# Swaps in an antibody Fv against a bacterial nucleotidyltransferase

Target sequence: MATSLDRDKEAVLRALRPYLEGTGTRLFLFGSFARGEGRQASDLDLALLSPVPLKDLMPLLREALEEAPVVRRVDLVDLAEAEPAFRERVLREGVLWAEF

Starting Fv, with heavy (HC) and light (LC) chains each numbered sequentially: VH: EVKLQESGAELVKPGASVKLSCKASGYDFTYYYMDWVKQRPGQGLEWIGNIIAFFNETNYNEKFKNKATLTVDTSSSTAYMQLSSLTSDDSAVYYCARISIRMTDFGPDEDNFWGQGTSVTVSS VL: DIVMTQSQKFMSTSVGDRVSITCKASQNIDKRLSWYQQKPGKSPKPLIYWISKRFTGVPDRFTGSRSGTDFTLTISNVQSEDLADYFCEQHEQFRLTFGAGTKLELK

Co-folded model of the target and the binder:
């Protein structure tokens, strides 16, 4: 039986794939769930690492995630726009969920 | 299998420069930080800095900012560290490493790999 | 910089003993603490991450714990292959810092 986090992962991937397929974008889980500290009320923290610019696409991706059947509030970050220290933390601690 | 293969031992004179290499295989080198670490004989480890090709980003420990220069060649998946103005204090083993500390509730994803080390000896 | 202090430079032990190696952080590092083993002429081998999680292949006789900013690596039922240097590492800041190490020796 898949966990609720596994179901959320599948819903996230289904929501994002129409926009990201073939771009080479990588999706990482970070934050409390990546540290093994996630709780039922915890946000689902996601980050994108993309060889293509995502700036204009990010609002569409966030909207797609808001409409997805995910039980948790989803936070989506574009690592290209993040501070270097935050990027490093995500890339050292994050769990790779997918490559589009 | 992830592998970091470092260049061979160096015997150099004070004041010279040396360029060490670290060839990565078994993963996509571009997307991960490569750390460099110094270890003097009988002493602990010092973080020198890291580099990630994807963002063309280099970060240095302030202590080493004027000593070490980190570069990458993505076509050969090789990281380089040049050490300049060598003194006896630079005699050490130098490691490249991919240091990740991942929690994997979805299975193991342990990304903590070290090269074999390059010995640099500075002697007059 | 975050200073990682290992107050014991050497510890003597016998096969079958239980030993504890300590490491103190100069400030709160959350759970961002790793332990490494290093044998002469070899690169560091990662043992423990996130205070208490073992890397793949590390025997369950190696355990990690924390009390505030004091961290402990415990080796139960010491084996001869466990004789090595042990050091902690923090990654709360991206400027990684390491303890000076504790050398475990057989009597």
């Amino acid at each position: 039986m898949a966990t609720s986090l596994d179901r959320d992962k599948e819903a996230v991937l289904r929501a994002l794939r129409p926009y990201l397929e073939g771009t080479g974008t990588r999706l990482f889980l970070f934050g409390s769930f990546a540290r093994g500290e996630g709780r039922q009320a915890s946000d689902l923290d996601l980050a994108l690492l993309s060889p293509v610019p995502l700036k204009d696409l990010m609002p569409l991706l966030r909207e797609a995630l808001e409409e997805a059947p995910v039980v948790r509030r989803v936070d989506l970050v574009d690592l290209a726009e993040a501070e270097p220290a935050f990027r490093e933390r995500v890339l050292r601690e994050g769990v790779l969920w997918a490559e589009f | 299998e992830v592998k970091l293969q470092e260049s061979g031992a160096e015997l150099v004179k004070p004041g010279a420069s040396v360029k060490l290499s670290c060839k990565a295989s078994g993963y996509d080198f571009t997307y991960y930080y490569m750390d460099w670490v110094k270890q003097r004989p009988g002493q602990g480890l010092e973080w020198i800095g890291n580099i990630i090709a994807f963002f063309n980003e280099t970060n240095y420990n302030e202590k080493f900012k004027n000593k070490a220069t980190l570069t990458v060649d993505t076509s050969s998946s090789t990281a380089y560290m040049q050490l300049s103005s060598l003194t006896s204090d630079d005699s050490a083993v130098y490691y490249c490493a991919r240091i990740s500390i991942r929690m994997t509730d979805f299975g193991p994803d342990e990304d903590n790999f070290w090269g074999q080390g390059t010995s640099v000896t500075v002697s007059s | 910089d975050i200073v990682m202090t290992q107050s014991q430079k050497f510890m003597s032990t016998s096969v079958g003993d239980r030993v504890s190696i300590t490491c103190k952080a100069s400030q709160n590092i959350d759970k961002r603490l790793s332990w490494y083993q290093q044998k002469p002429g070899k690169s560091p081998k990662p043992l423990i991450y996130w205070i208490s999680k073992r890397f793949t292949g590390v025997p369950d006789r190696f355990t990690g714990s924390r009390s505030g900013t004091d961290f402990t690596l415990t080796i139960s039922n010491v084996q001869s292959e466990d004789l090595a240097d042990y050091f902690c590492e923090q990654h709360e800041q991206f400027r990684l810092t390491f303890g000076a190490g504790t050398k475990l020796e057989l009597k």

Every structure and change in binding described here is predicted, not measured.

## Trial 1: HC N59->Y / HC F106->I

Is the HC N59->Y / HC F106->I variant predicted to be better than the starting design, worse or tied? Tied.

In CDR-H2, HC N59 grazes the target's E88, and the tyrosine grazes P84 instead. In CDR-H3, HC F106 only brushes the target's D6, whereas isoleucine settles against L29, F33 and A34. That nonpolar contact looks useful, yet the pair brings no net gain. The starting design remains the incumbent, the best so far.

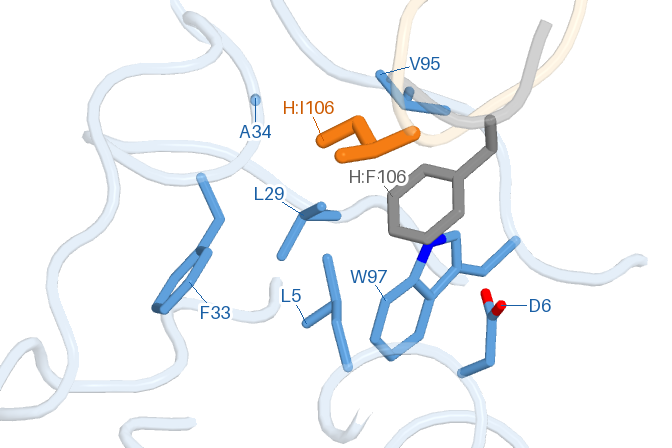
HC F106->I, with the old side chain gray, the new one orange and target residues, including L29, F33 and A34, blue. In every panel, a dashed line is a polar contact in that particular model; the text counts only contacts that most of the models share.

## Trial 2: HC Y31->N

Would HC Y31->N be preferred over the incumbent? No, the incumbent is predicted to bind better.

HC Y31, in CDR-H1, lies against the target's strand residues R26 and L49. Asparagine still reaches both, but a small polar amide probably covers them less well than an aromatic ring. HC M103 also loses contact with the target's G36.

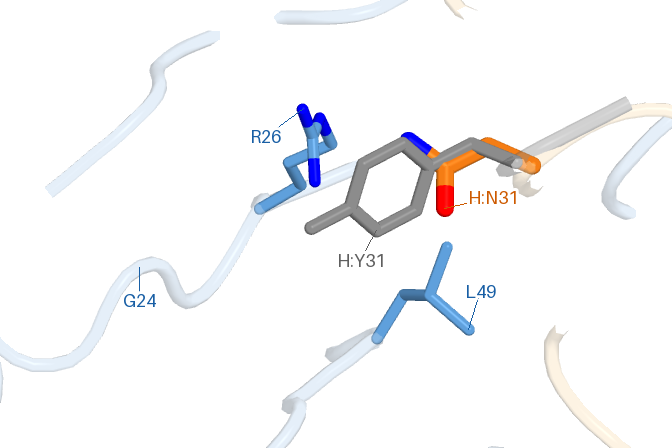
HC Y31->N beside the target's G24, R26 and L49.

## Trial 3: HC Y31->G

Does HC Y31->G improve or worsen predicted binding? It worsens it.

With no side chain, glycine only skims the target's R26, L49 and L91. Elsewhere, LC L96 leaves the target's R92, and one like-charge pairing eases while others appear. Together with the asparagine result, this suggests the site needs a broad side chain. Tyrosine stays.

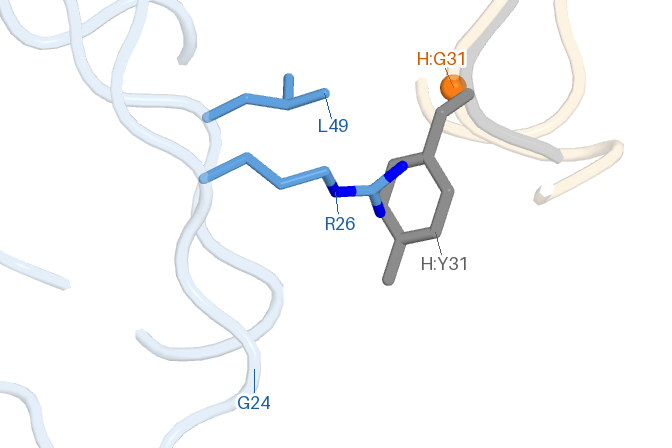
HC Y31->G with the target's G24, R26 and L49.

## Trial 4: HC F55->R / LC F94->H

Does HC F55->R / LC F94->H compromise binding? Yes, predicted binding is severely compromised.

HC F55, in CDR-H2, rests on the target's L49, L79, A80 and R87, and LC F94, in CDR-L3, on A85 and E88. The variant cannot be placed reliably, so its contacts are unknown. Arginine would bring positive charge to a mostly nonpolar patch beside the target's R87, and histidine is more polar than phenylalanine. Either swap could be responsible.

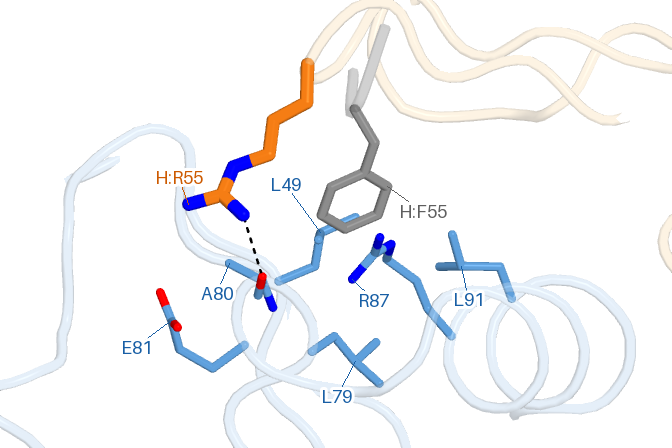
HC F55->R among the target's L49, L79, A80 and R87.

## Trial 5: HC D28->E / HC F54->K

Would HC D28->E / HC F54->K tighten or loosen the predicted grip? Loosen it greatly.

HC D28, in CDR-H1, sits at the fringe near the target's R26, while HC F54, in CDR-H2, covers L49, S50 and P51. No dependable complex emerges for the variant. A charged lysine seems a poor partner for leucine and proline, though the paired swaps leave the cause open.

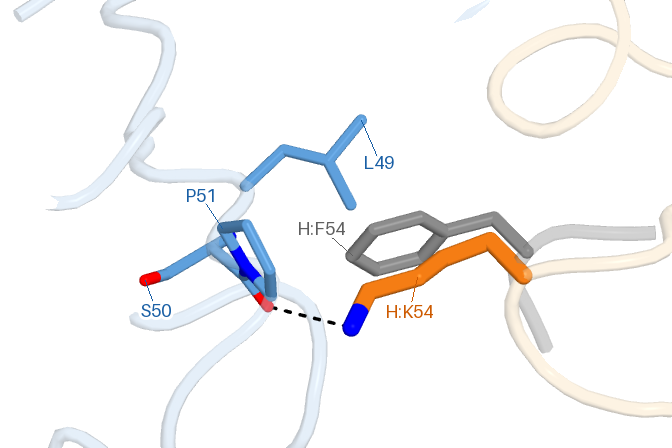
HC F54->K next to the target's L49, S50 and P51.

## Trial 6: HC D28->E / HC D105->N

What does HC D28->E / HC D105->N do to the modelled interaction? It loosens it.

The longer glutamate now lies against the target's R26, and HC F106 gains contact with V95. HC position 105, in CDR-H3, has no lasting target contact as either aspartate or asparagine. These contacts do not explain the decline, and neither swap is kept.

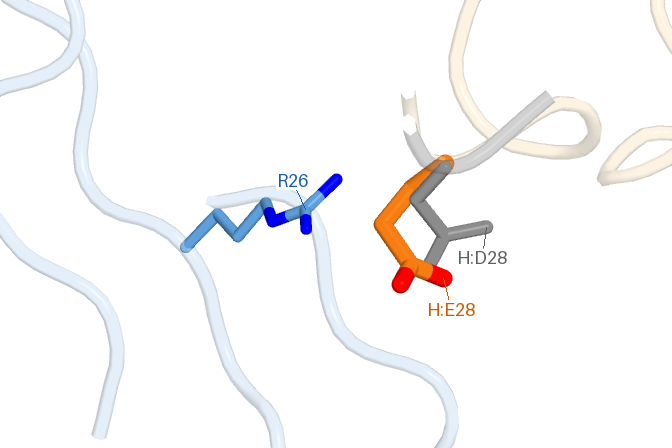
HC D28->E near the target's R26.

## Trial 7: HC D35->Y / HC D105->L

Does the HC D35->Y / HC D105->L variant come out better, worse or tied in the prediction? Far worse.

HC D35, in CDR-H1, forms a salt bridge with the target's R92, despite the like charge of E88 nearby. HC D105 has no steady partner on the target. The variant's position is too uncertain to read contacts from. Losing the salt bridge is a plausible cause, but an effect of leucine on CDR-H3 cannot be excluded.

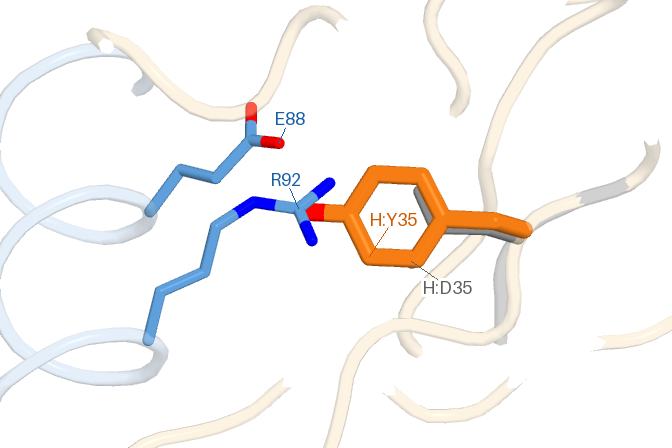
HC D35->Y laid onto the incumbent's pose, with the target's E88 and R92.

## Trial 8: HC D35->W

Would HC D35->W be favored over the incumbent? No, the incumbent is expected to bind far better.

This swap alone is enough to leave the Fv without a reliable placement. Tryptophan removes the charge that pairs with the target's R92 and adds a bulky ring, so lost attraction, crowding or both could be at work.

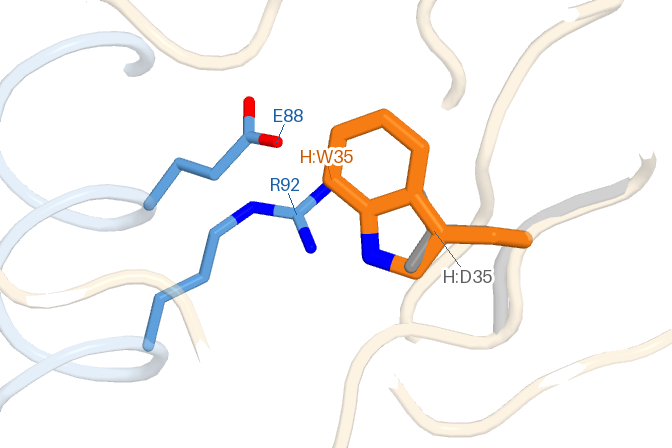
HC D35->W overlaid on the incumbent's pose, beside the target's E88 and R92.

## Trial 9: HC F54->Q

Does HC F54->Q help or hurt predicted binding? It hurts it.

Glutamine keeps contact with the target's L49 and hydrogen-bonds to the backbone of S50, but gives up the ring's contact with P51. HC R102 also loses its hydrogen bond to the backbone of the target's L91. The new polar bond apparently fails to repay the loss of nonpolar cover.

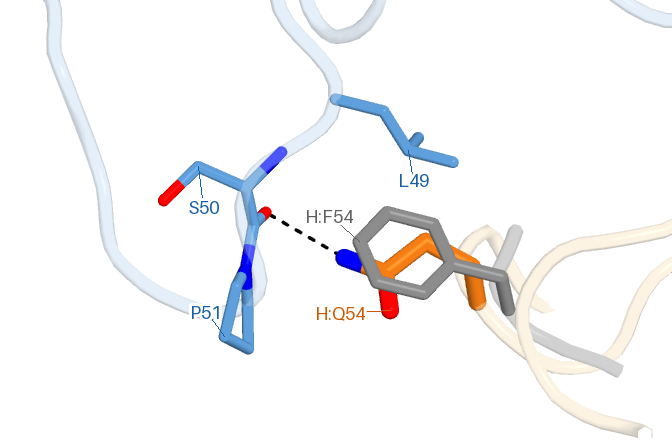
HC F54->Q with the target's L49, S50 and P51.

## Trial 10: HC D35->N

Is binding compromised by HC D35->N? Yes, the predicted loss is large.

Asparagine is nearly the size of aspartate but neutral, and again no trustworthy complex results. Bulk alone therefore cannot explain the results at this position. Tyrosine, tryptophan and asparagine all lack the negative charge, which points to the salt bridge with the target's R92 as an anchor.

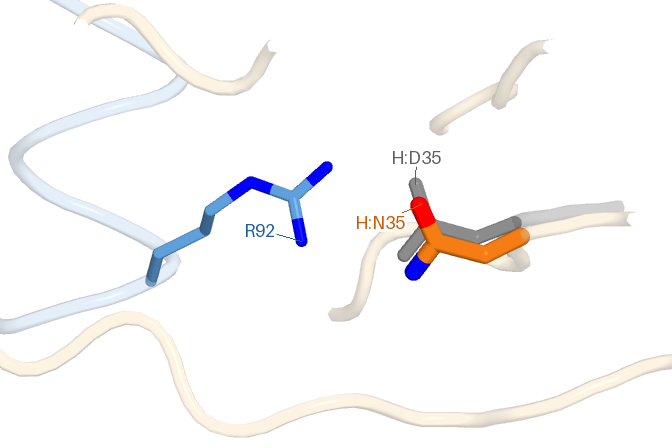
HC D35->N superimposed on the incumbent's pose, with the target's R92.

## Trial 11: HC Y33->L

Would HC Y33->L tighten or loosen the grip on the target? Tighten it, the prediction says.

HC Y33, in CDR-H1, leans on the target's helix at E88 and L91. Leucine keeps both and adds R92. Around it, HC I52 meets the target's L91, LC H91 meets R92, and HC Y31 hydrogen-bonds to the backbone of G24. HC D35 no longer crowds the target's E88, though HC R102 loses its bond to the L91 backbone. The smaller side chain may let the helix seat more snugly. This variant becomes the incumbent.

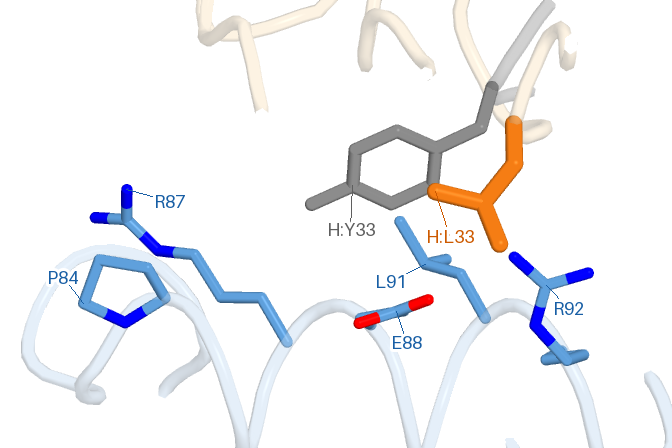
HC Y33->L against the target's E88, L91 and R92.

## Trial 12: HC I101->S

What does HC I101->S do to the interaction? Nothing notable; it is predicted to hold.

This CDR-H3 residue hydrogen-bonds to the target's R92 backbone through its own backbone, which serine does equally. That probably explains the tolerance. Nearby, HC R102 regains its bond to the target's L91 backbone but leaves V95. The incumbent keeps isoleucine.

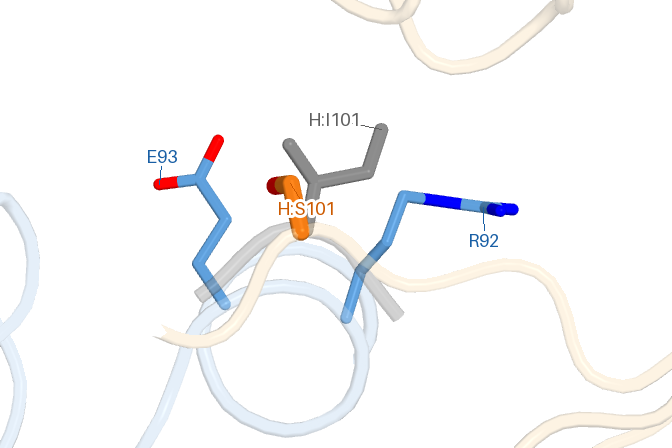
HC I101->S alongside the target's R92 and E93.

## Trial 13: LC R32->N

Is the LC R32->N variant expected to be better, worse or tied? Tied.

LC R32, in CDR-L1, forms a salt bridge with the target's E93 and rests on R89, but sits close to the positive charges of both R35 and R89. Asparagine merely brushes the target's E93, and LC W50 and LC H91 also lose interactions with that glutamate. Lost attraction and relieved repulsion may roughly cancel. The swap is not kept.

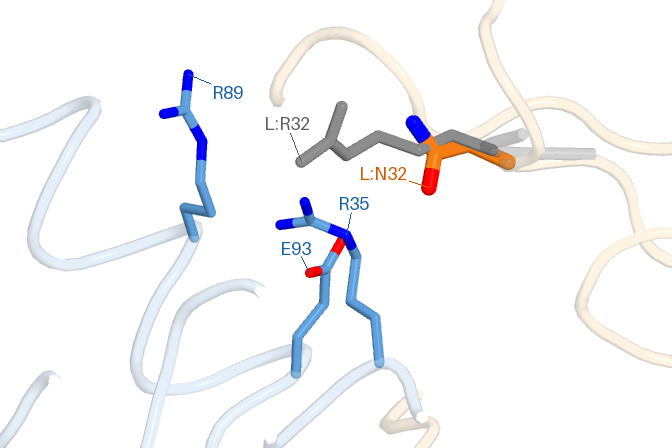
LC R32->N amid the target's R35, R89 and E93.

## Trial 14: HC F54->V

Would HC F54->V be preferred over the incumbent? Yes, it is predicted to bind better.

Valine gives up the target's S50 but holds L49 and P51. Elsewhere, HC Y31 gains contact with the target's G24, HC I52 reaches R87, and LC E92 forms a salt bridge with R89, while HC L33 and HC N50 loosen their hold on E88. Given the earlier glutamine and lysine variants, nonpolar character seems to matter here more than size. Valine joins HC L33 in the new incumbent.

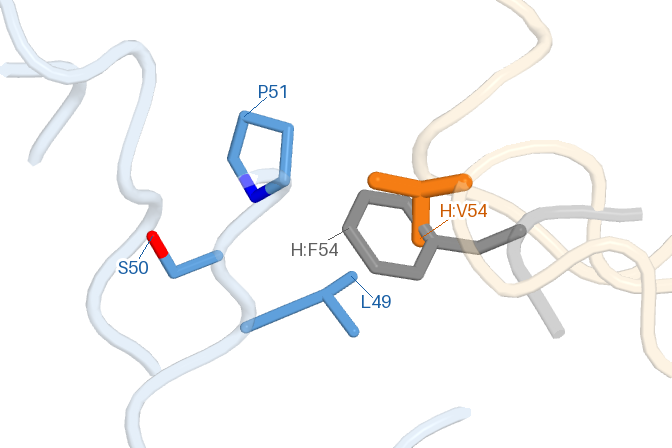
HC F54->V facing the target's L49, S50 and P51.

## Trial 15: HC N50->H / HC R102->G

Does HC N50->H / HC R102->G improve or worsen predicted binding? It improves it.

HC N50, in CDR-H2, now only grazes the target's E88 and R92, whereas histidine lies against E88. HC R102, in CDR-H3, covers the target's E93, G94 and V95 and hydrogen-bonds to the G94 backbone; glycine just skims that stretch. Meanwhile, HC Y32 gains a hydrogen bond to the target's R26 and contact with F28, although HC F55 leaves L79 and HC M103 leaves R35. Histidine may fill space better, or glycine may let the loop relax. Both swaps are kept, and neither can be credited alone.

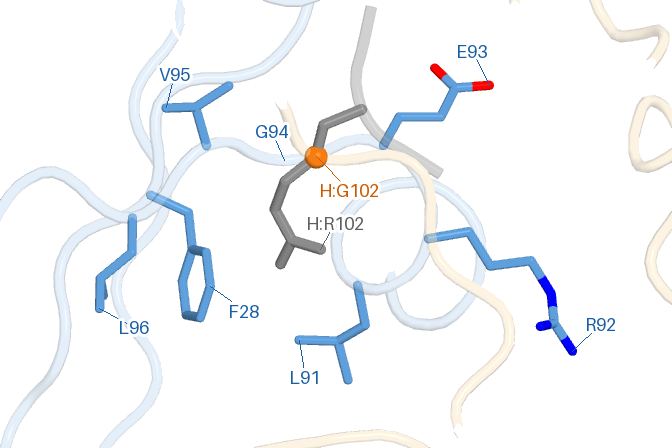
HC R102->G by the target's E93, G94 and V95.

## The final design

The best design carries HC Y33->L / HC N50->H / HC F54->V / HC R102->G. It is predicted to bind far better than the start, with a confidently modelled interface.

Final sequence: VH: EVKLQESGAELVKPGASVKLSCKASGYDFTYYLMDWVKQRPGQGLEWIGHIIAVFNETNYNEKFKNKATLTVDTSSSTAYMQLSSLTSDDSAVYYCARISIGMTDFGPDEDNFWGQGTSVTVSS VL: DIVMTQSQKFMSTSVGDRVSITCKASQNIDKRLSWYQQKPGKSPKPLIYWISKRFTGVPDRFTGSRSGTDFTLTISNVQSEDLADYFCEQHEQFRLTFGAGTKLELK

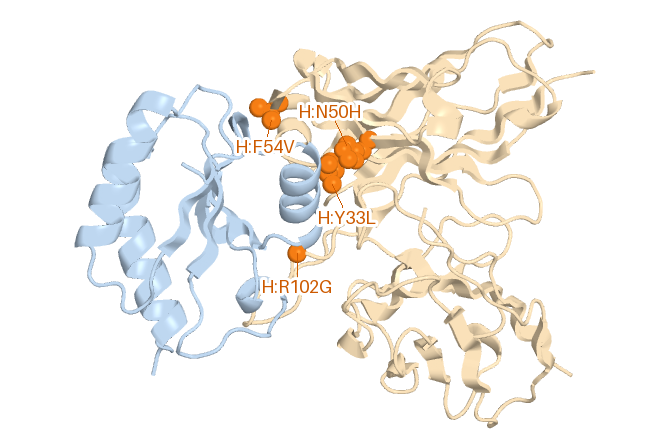
The whole final complex, with the target pale blue, the binder pale orange and side chains that differ from the start as orange spheres.

## What this target wants from a binder

The predictions favor an interface centered on the target's R92, with a salt bridge from HC D35 and backbone hydrogen bonds from CDR-H3. Beside it, they prefer leucine to tyrosine at HC 33, against the target's L91 and R92. Histidine at HC 50 and glycine at HC 102 are favored as a pair.

Around the target's L49, they favor broad or nonpolar cover: tyrosine at HC 31 and compact valine at HC 54. The rings of HC F55 and LC F94 look worth keeping, though they were only replaced together. HC 101 and LC 32 appear more forgiving.

The predictions argue against removing the charge at HC 35, shrinking HC 31 or putting a polar side chain at HC 54.